Q: The target is the bacterial toxin HigB-1: MIGSFKEGETGSLCRFYQYDELSGDIPMMITRQLRRKLSILAAASSERSLFQPRSNNYERLSGVLEGWSSIRINIQWRLIFRWREGVAYDVYLDPHKY

The starting nanobody, numbered sequentially like the target, is: QVQLVESGGALVQPGGSLRLSCAASGFTIRNKLKRWYRQAPGKEREWVAGMENFRNTKSYEDSVKGRFTISRDDARNTVYLQMNSLKPEDTAVYYCNVLESPEYWGQGTQVTVSS

Backbone model:
């Protein structure tokens, strides 16, 4: 389940998820896959369920992002969040080179 | 004052149905993550069902999928848990939880499933 977004309810990611609103902060080329991944995150009930589909490439992050988790959108973009008791907190969109 | 009040817990036979209610006062639940938990005697509290506030996506613990349904009535500021095909292992105190800052809990309602 999604509990919160890092940039709040007025942030572009929350408005995209909730209202299908496009903004300049979200690359248009990823919007279809971003919607699918947000839907997967919203429907998830356990950390284990995020291992599927395998394209999520679920991982618990380390270093400066210790305590955060990620799922992959594509080769350049990921969703980052804190996972606790079935809920993703502080969800944000992160550009990441793989 | 902020308050969550659960109701609808009862003694019911296996295969029976119940609807639990959780009425909120002092805040609006429409824009909040809504959850049900349960605690059986001698066990840890476990998550049962949830509904996120952004698109109302529902999620369920595996053992209750297809039997339990979470729903809401925004006009009554209330969240529900419809429980069908009840089993003895569903016997527990059921708690309503609403994610806010801070997080709010109800006092619980007892559900007992036995012959």
């Amino acid at each position: 389940m999604i509990g919160s977004f890092k940039e709040g309810e007025t942030g572009s990611l929350c408005r995209f998820y909730q209202y299908d609103e496009l903004s300049g902060d979200i690359p248009m080329m990823i919007t279809r896959q971003l919607r699918r991944k947000l839907s997967i995150l919203a429907a998830a009930s356990s950390e284990r369920s995020l291992f599927q589909p395998r394209s999520n490439n679920y991982e618990r992050l380390s270093g400066v992002l210790e305590g955060w988790s990620s799922i992959r959108i594509n080769i350049q973009w990921r969703l980052i969040f804190r996972w606790r008791e079935g809920v993703a907190y502080d969800v944000y969109l992160d550009p990441h080179k793989y | 004052q902020v308050q969550l009040v659960e109701s609808g817990g009862a003694l019911v036979q296996p295969g029976g149905s119940l609807r639990l209610s959780c009425a909120a006062s002092g805040f609006t639940i429409r824009n909040k993550l809504k959850r049900w938990y349960r605690q059986a005697p001698g066990k840890e509290r476990e998550w049962v069902a949830g509904m996120e506030n952004f698109r109302n996506t529902k999620s369920y613990e595996d053992s209750v999928k297809g039997r339990f349904t979470i729903s809401r009535d925004d006009a009554r500021n209330t969240v529900y848990l419809q429980m069908n095909s009840l089993k003895p292992e569903d016997t527990a105190v059921y708690y309503c939880n609403v994610l806010e800052s801070p997080e709010y809990w109800g006092q619980g309602t007892q559900v007992t499933v036995s012959s």

A: All structures and binding outcomes here are predictions from modelled complexes, not measurements.

Q: The first candidate changes the nanobody by N31->W, T57->N and L99->H. How does it fare?

A: N31 grazes the target's E9, T57 hydrogen-bonds to its Y17 and rests on A42, and L99 lies against its Y89. The candidate ranks far lower than the start. It has no reliable placement on the target, so the loss cannot be traced to one change.

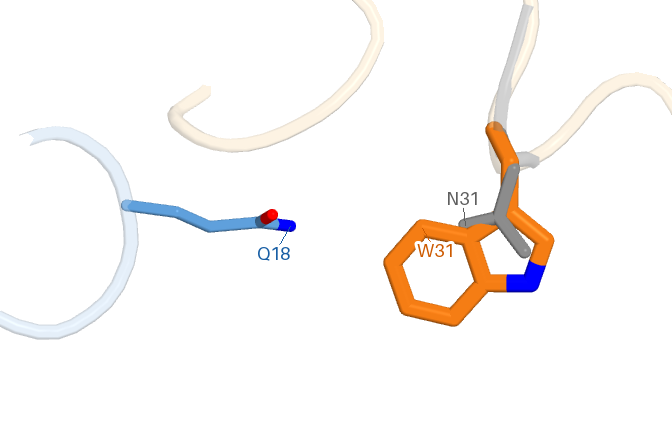
N31->W near target Q18, overlaid on the earlier pose, with the old side chain gray, the new one orange and the target blue. Each close-up shows one of several predicted models, with close polar atoms joined by dashes; the text goes by what most predictions agree on, which may be fewer bonds.

Q: What about L33->F, G50->D and R55->K?

A: L33 sits against target M1 and V87, and G50 just reaches M1. R55 lies along target Y17, hydrogen-bonds to its backbone and forms a salt bridge with D20. Together the changes are predicted to weaken binding greatly. The complex is too uncertain to read, though added bulk and charge beside the hydrophobic M1 may be responsible.

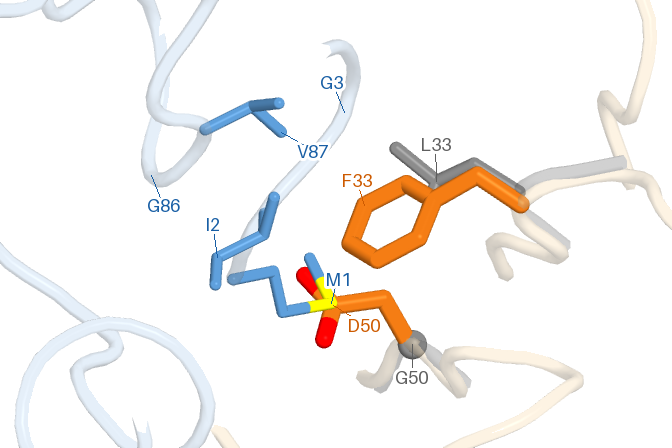
L33->F and G50->D overlaid on the earlier pose, with target M1, I2, G3 and V87.

Q: And L99->Y alone?

A: This CDR3 leucine rests on target Y89. With tyrosine, the design ranks about level with the start. The new ring only brushes Y89, while F54 gains contact with target S4 and S59 hydrogen-bonds to the backbone of target A44. These shifts may cancel out, and the starting design stays.

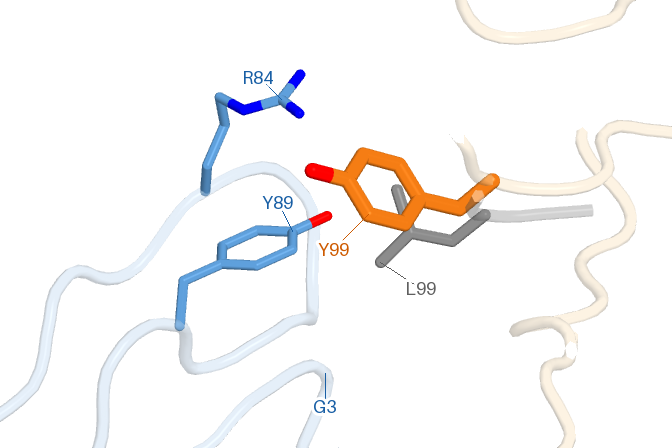
L99->Y with target G3, R84 and Y89.

Q: What happens with L33->R, R55->Y and S59->D?

A: L33 covers target M1 and V87, and R55 holds target Y17 and D20. S59 touches target M1 and hydrogen-bonds to the backbone of A43. The modelled interface deteriorates sharply, leaving no dependable pose. Placing two charges around M1 could be costly, as could losing the salt bridge.

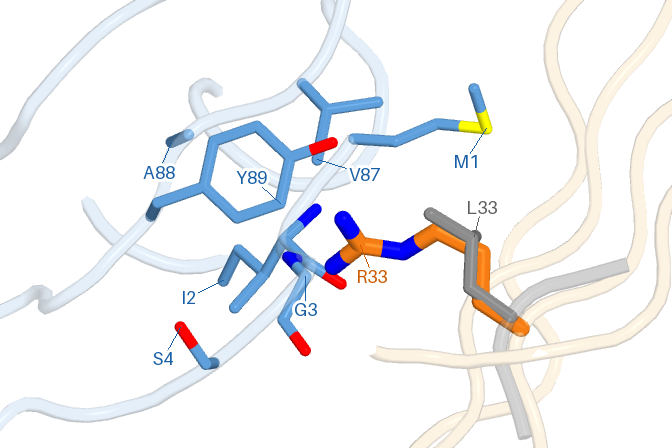
L33->R overlaid on the earlier pose, with target M1, G3, V87 and Y89.

Q: Suppose the changes are L33->W, G50->F and S59->L.

A: All three original residues border target M1, with G50 only just in reach. This candidate is predicted to bind much more weakly. No convincing arrangement emerges, but since every replacement is larger, crowding is a plausible cause. A hydrophobic partner does not guarantee room for big hydrophobic side chains.

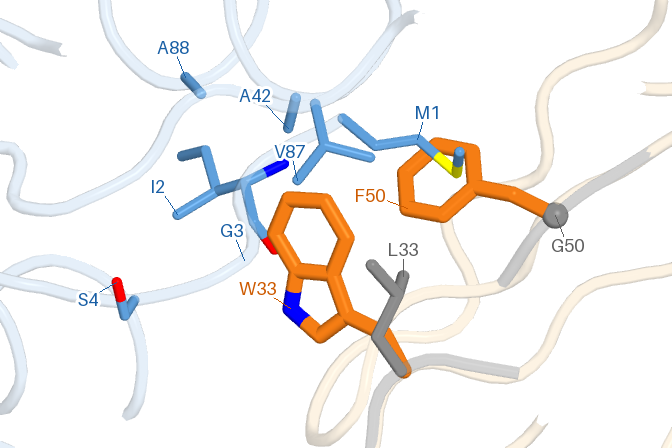
L33->W and G50->F overlaid on the earlier pose, with target M1, I2, A42 and V87.

Q: What does T57->D do by itself?

A: The CDR2 threonine donates or accepts a hydrogen bond at target Y17 and rests against A42. Aspartate ranks lower, and its pose is uncertain. A carboxylate probably suits this spot poorly, because it would shed water to sit beside an alanine that cannot offset its charge.

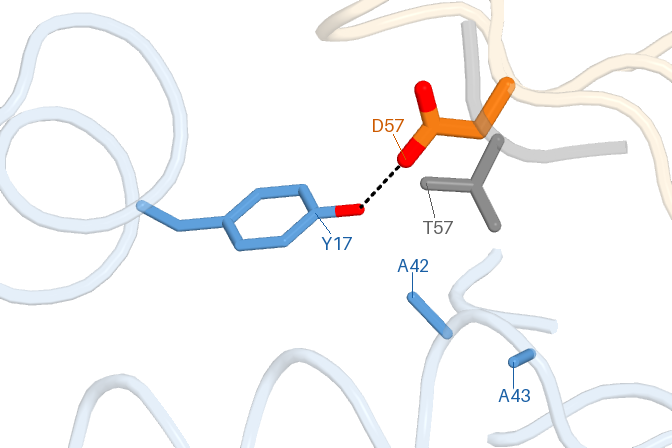
T57->D with target Y17, A42 and A43.

Q: How about L33->V, E52->D and F54->L?

A: L33 meets target M1 and V87, and E52 leans on target Y17. F54 nestles among the target's I2, G3, F5, C14, Y17 and Q18, with a backbone hydrogen bond to Q18. Binding is predicted to weaken severely, and the nanobody finds no trustworthy position. Each side chain shrinks, so lost packing is a likely cause, though the ring's share is not isolated.

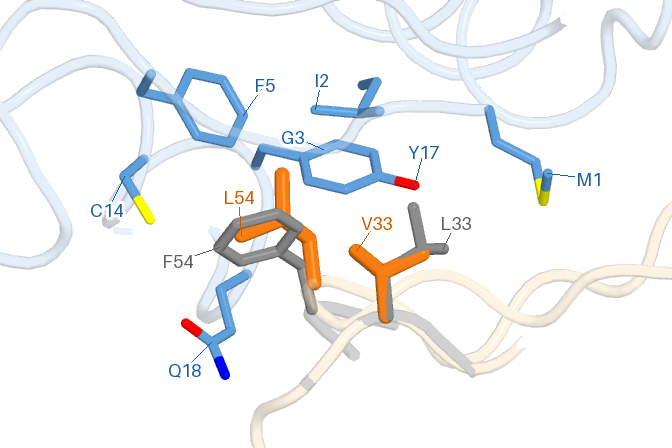
F54->L and L33->V overlaid on the earlier pose, with target M1, F5, C14, Y17 and Q18.

Q: What comes of E103->D?

A: E103, in CDR3, makes only glancing contact with target R84. The candidate ranks far higher and becomes the best design so far. The aspartate keeps the charge on a shorter side chain but has no consistent contact with the target, so the contacts do not explain the gain.

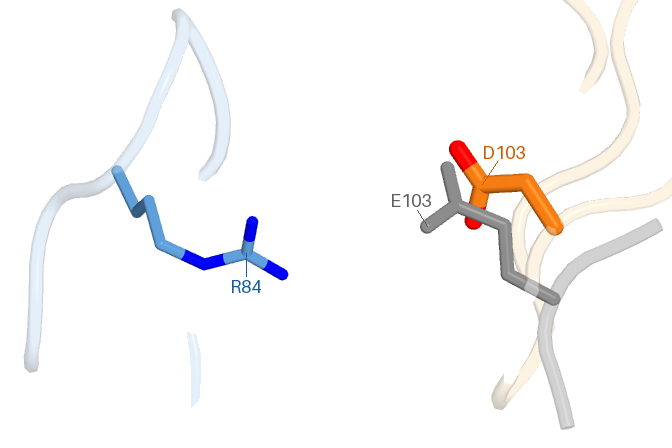
E103->D with target R84.

Q: With D103 carried forward, what does L99->Y do?

A: L99 still rests on target Y89. This time the candidate is predicted to bind far more weakly than the best design so far. Tyrosine keeps the Y89 contact, Y37 gains a hydrogen bond to target E85, and F54 reaches target S4. However, E52 moves from target Y17 to M1, and R55 loses its salt bridge to target D20 and its hydrogen bond to the Q18 backbone. The effect of this tyrosine seems to depend on the surrounding sequence.

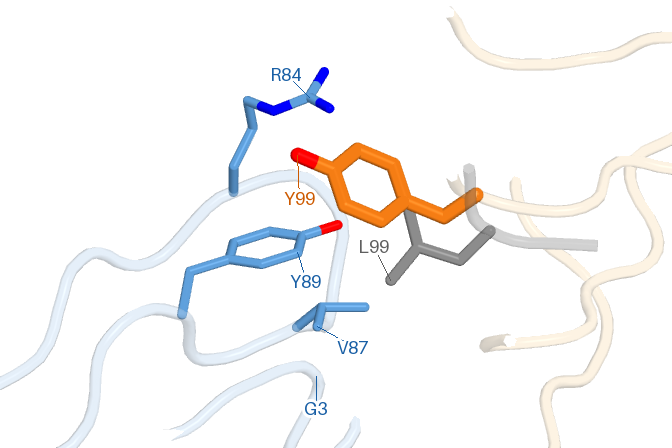
L99->Y with target G3, R84, V87 and Y89.

Q: And N53->G, T57->I and P102->R together?

A: N53 skims target E9 and Q18, T57 hydrogen-bonds to target Y17 and touches A42 and A43, and P102 has no lasting contact. The modelled interface improves, making this the best design so far.

I57 gives up the hydrogen bond but stays on both alanines, a natural match for a nonpolar side chain. G53 only grazes target Q18, and R102 stays clear. N31 now hydrogen-bonds to target E9 and Q18, perhaps using room left by N53, and L99 reaches target G3. These gains apparently outweigh the loss of F54's contact with G3 and R55's bonds to Q18 and D20, though no single change can be credited.

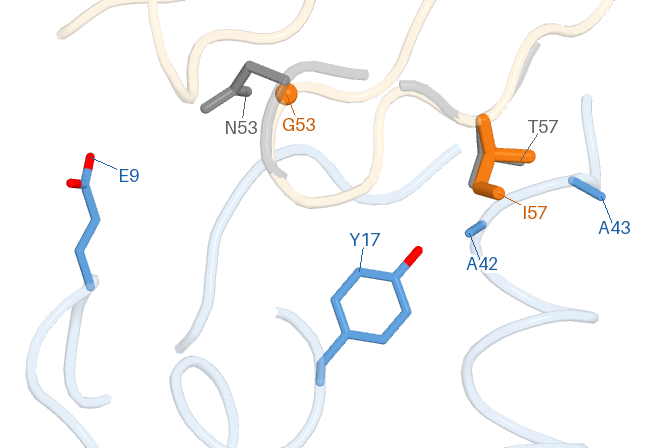
T57->I and N53->G with target E9, Y17, A42 and A43.

Q: From that design, what do R35->Y, E52->S and F54->P give?

A: The nanobody's R35 touches target M1, while E52 hydrogen-bonds to target Y17 and lies against it and A42. F54 fills the space around target F5, C14, Y17 and Q18. The result ranks far lower, with no credible pose. Proline removes the aromatic ring and constrains the backbone, and serine may be too short to replace E52, so either could undermine CDR2's grip.

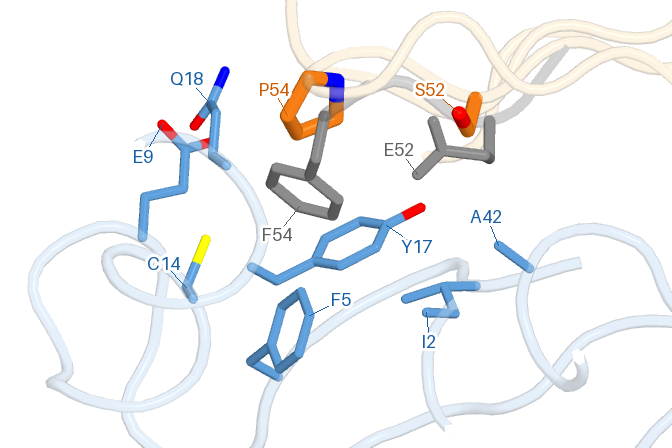
F54->P and E52->S overlaid on the earlier pose, with target F5, C14, Y17, Q18 and A42.

Q: What about N56->G?

A: N56 lies in CDR2 without regularly touching the target. Predicted binding is essentially unchanged, and the change is not kept. Glycine makes no steady contact either, suggesting that this side chain contributes little.

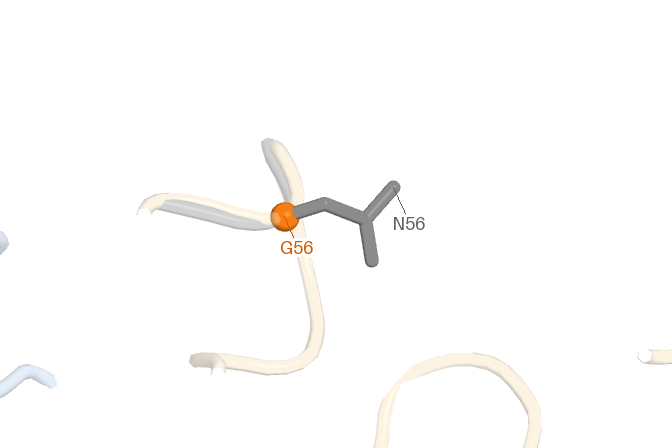
N56->G, with no target residue near enough to be drawn.

Q: How does the combination of G53->R, E100->D and R102->G fare?

A: G53 is just within reach of target Q18, and the two CDR3 residues have no stable contacts. The modelled interface deteriorates badly. R53 does form a salt bridge with target E9 and a hydrogen bond to the G3 backbone, and F54 picks up G3 and S4. But N31 loses both hydrogen bonds, and L99 leaves target G3. Arginine may be displacing N31, although D100 and G102, still out of contact, could also alter their loop.

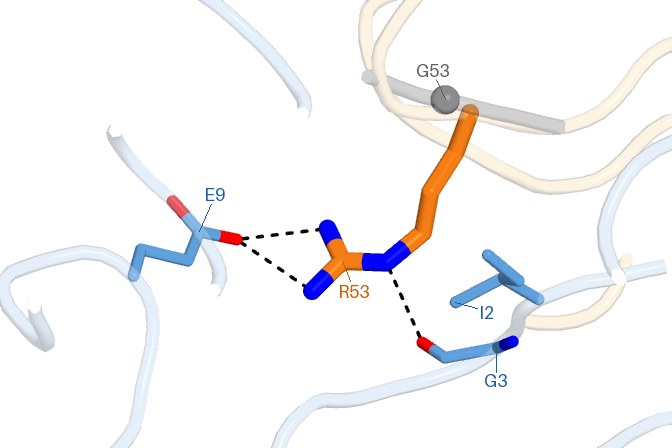
G53->R with target I2, G3 and E9.

Q: And R55->K on its own?

A: R55 now lies against target Y17 and Q18, close to the positive charge of the target's R35. Lysine ranks about the same, so arginine stays. It preserves both contacts, and the close approach of like charges disappears without evident benefit. A long side chain resting there may be what matters.

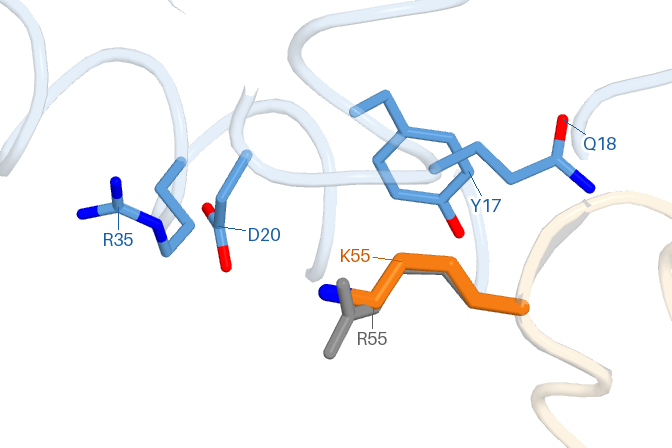
R55->K with target Y17, Q18, D20 and R35.

Q: What if G53->A, R55->K and L99->Y are combined?

A: G53 grazes target Q18, R55 rests on Y17 and Q18, and L99 touches target G3 and Y89. This set is predicted to strengthen binding, and it becomes the best design so far.

A53 sits against target G3 and forms a backbone-to-backbone hydrogen bond with I2. K55 keeps its two contacts, and Y99 keeps only Y89. In addition, L33 reaches target Y89, E52 reaches M1, and D103 forms a salt bridge with R84. Alanine is a tempting explanation, since lysine alone was neutral and tyrosine alone never helped, but it is not tested separately.

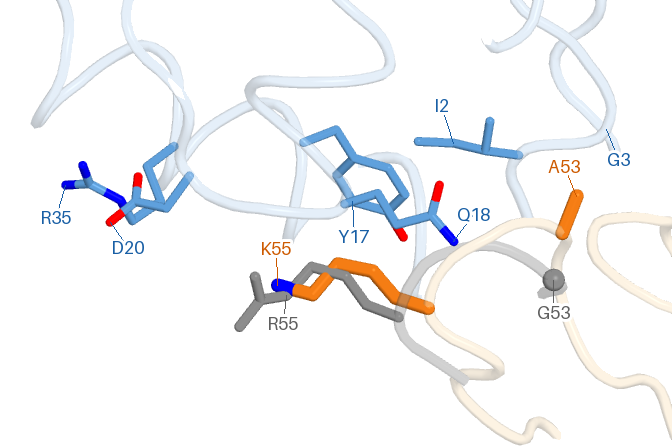
R55->K and G53->A with target I2, G3, Y17, Q18 and R35.

Q: On that design, what do G50->S, S59->F and D103->H do?

A: G50 lightly contacts target M1, S59 sits against it, and D103 pairs with target R84. The candidate is predicted to bind much more weakly. S50 and F59 both press on M1, with F59 also reaching target A43, while H103 loses the salt bridge and merely brushes target Y89. Despite some gains by N31, F54 and K55, L33 loses target G3, and framework residue W47 loses M1 and S45. Crowding around M1 and the missing charge pair are both plausible causes.

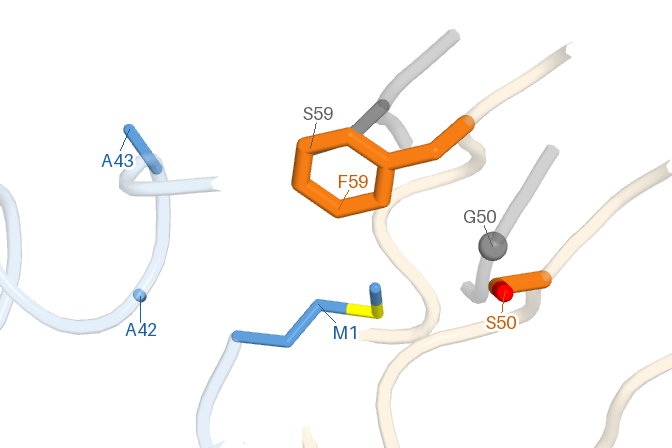
S59->F and G50->S with target M1, A42 and A43.

Q: Which design is best overall?

A: The one carrying N53->A, R55->K, T57->I, L99->Y, P102->R and E103->D. It ranks far higher than the start, and its interface is predicted with confidence.

Its sequence is: QVQLVESGGALVQPGGSLRLSCAASGFTIRNKLKRWYRQAPGKEREWVAGMEAFKNIKSYEDSVKGRFTISRDDARNTVYLQMNSLKPEDTAVYYCNVYESRDYWGQGTQVTVSS

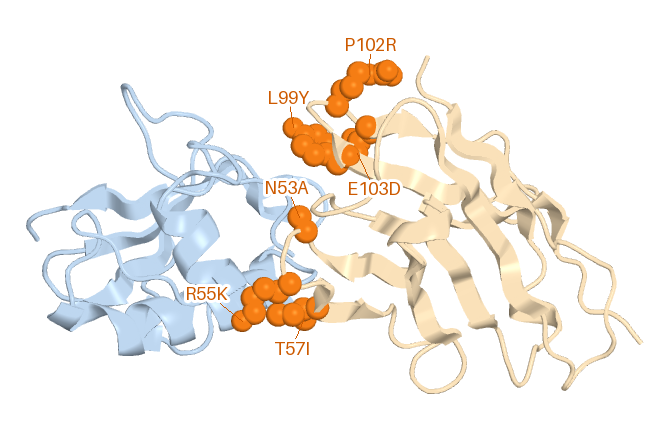
The final complex, with the target pale blue, the nanobody pale orange and side chains that differ from the start as orange spheres.

Q: What does this target want from a binder?

A: The predictions favor an interface centered on CDR2. Aromatic F54 sits among target F5, E9, C14, Y17 and Q18, with E52 hydrogen-bonding to Y17 and lysine or arginine at 55 lying alongside. Position 53 does best small, as alanine against the target's I2 and G3, with N31 bonding to target E9 and Q18. Nonpolar I57 suits target A42 and A43.

Around target M1, they favor keeping L33 and W47, with small residues at 50 and 59. In CDR3 they favor aspartate at 103, which pairs with target R84 in the final design, and leucine or tyrosine at 99 against target Y89, depending on the other changes.

They disfavor aspartate at 57. Bulk or charge around target M1, arginine at 53 and replacing F54 also look best avoided, though that evidence comes only from combined changes.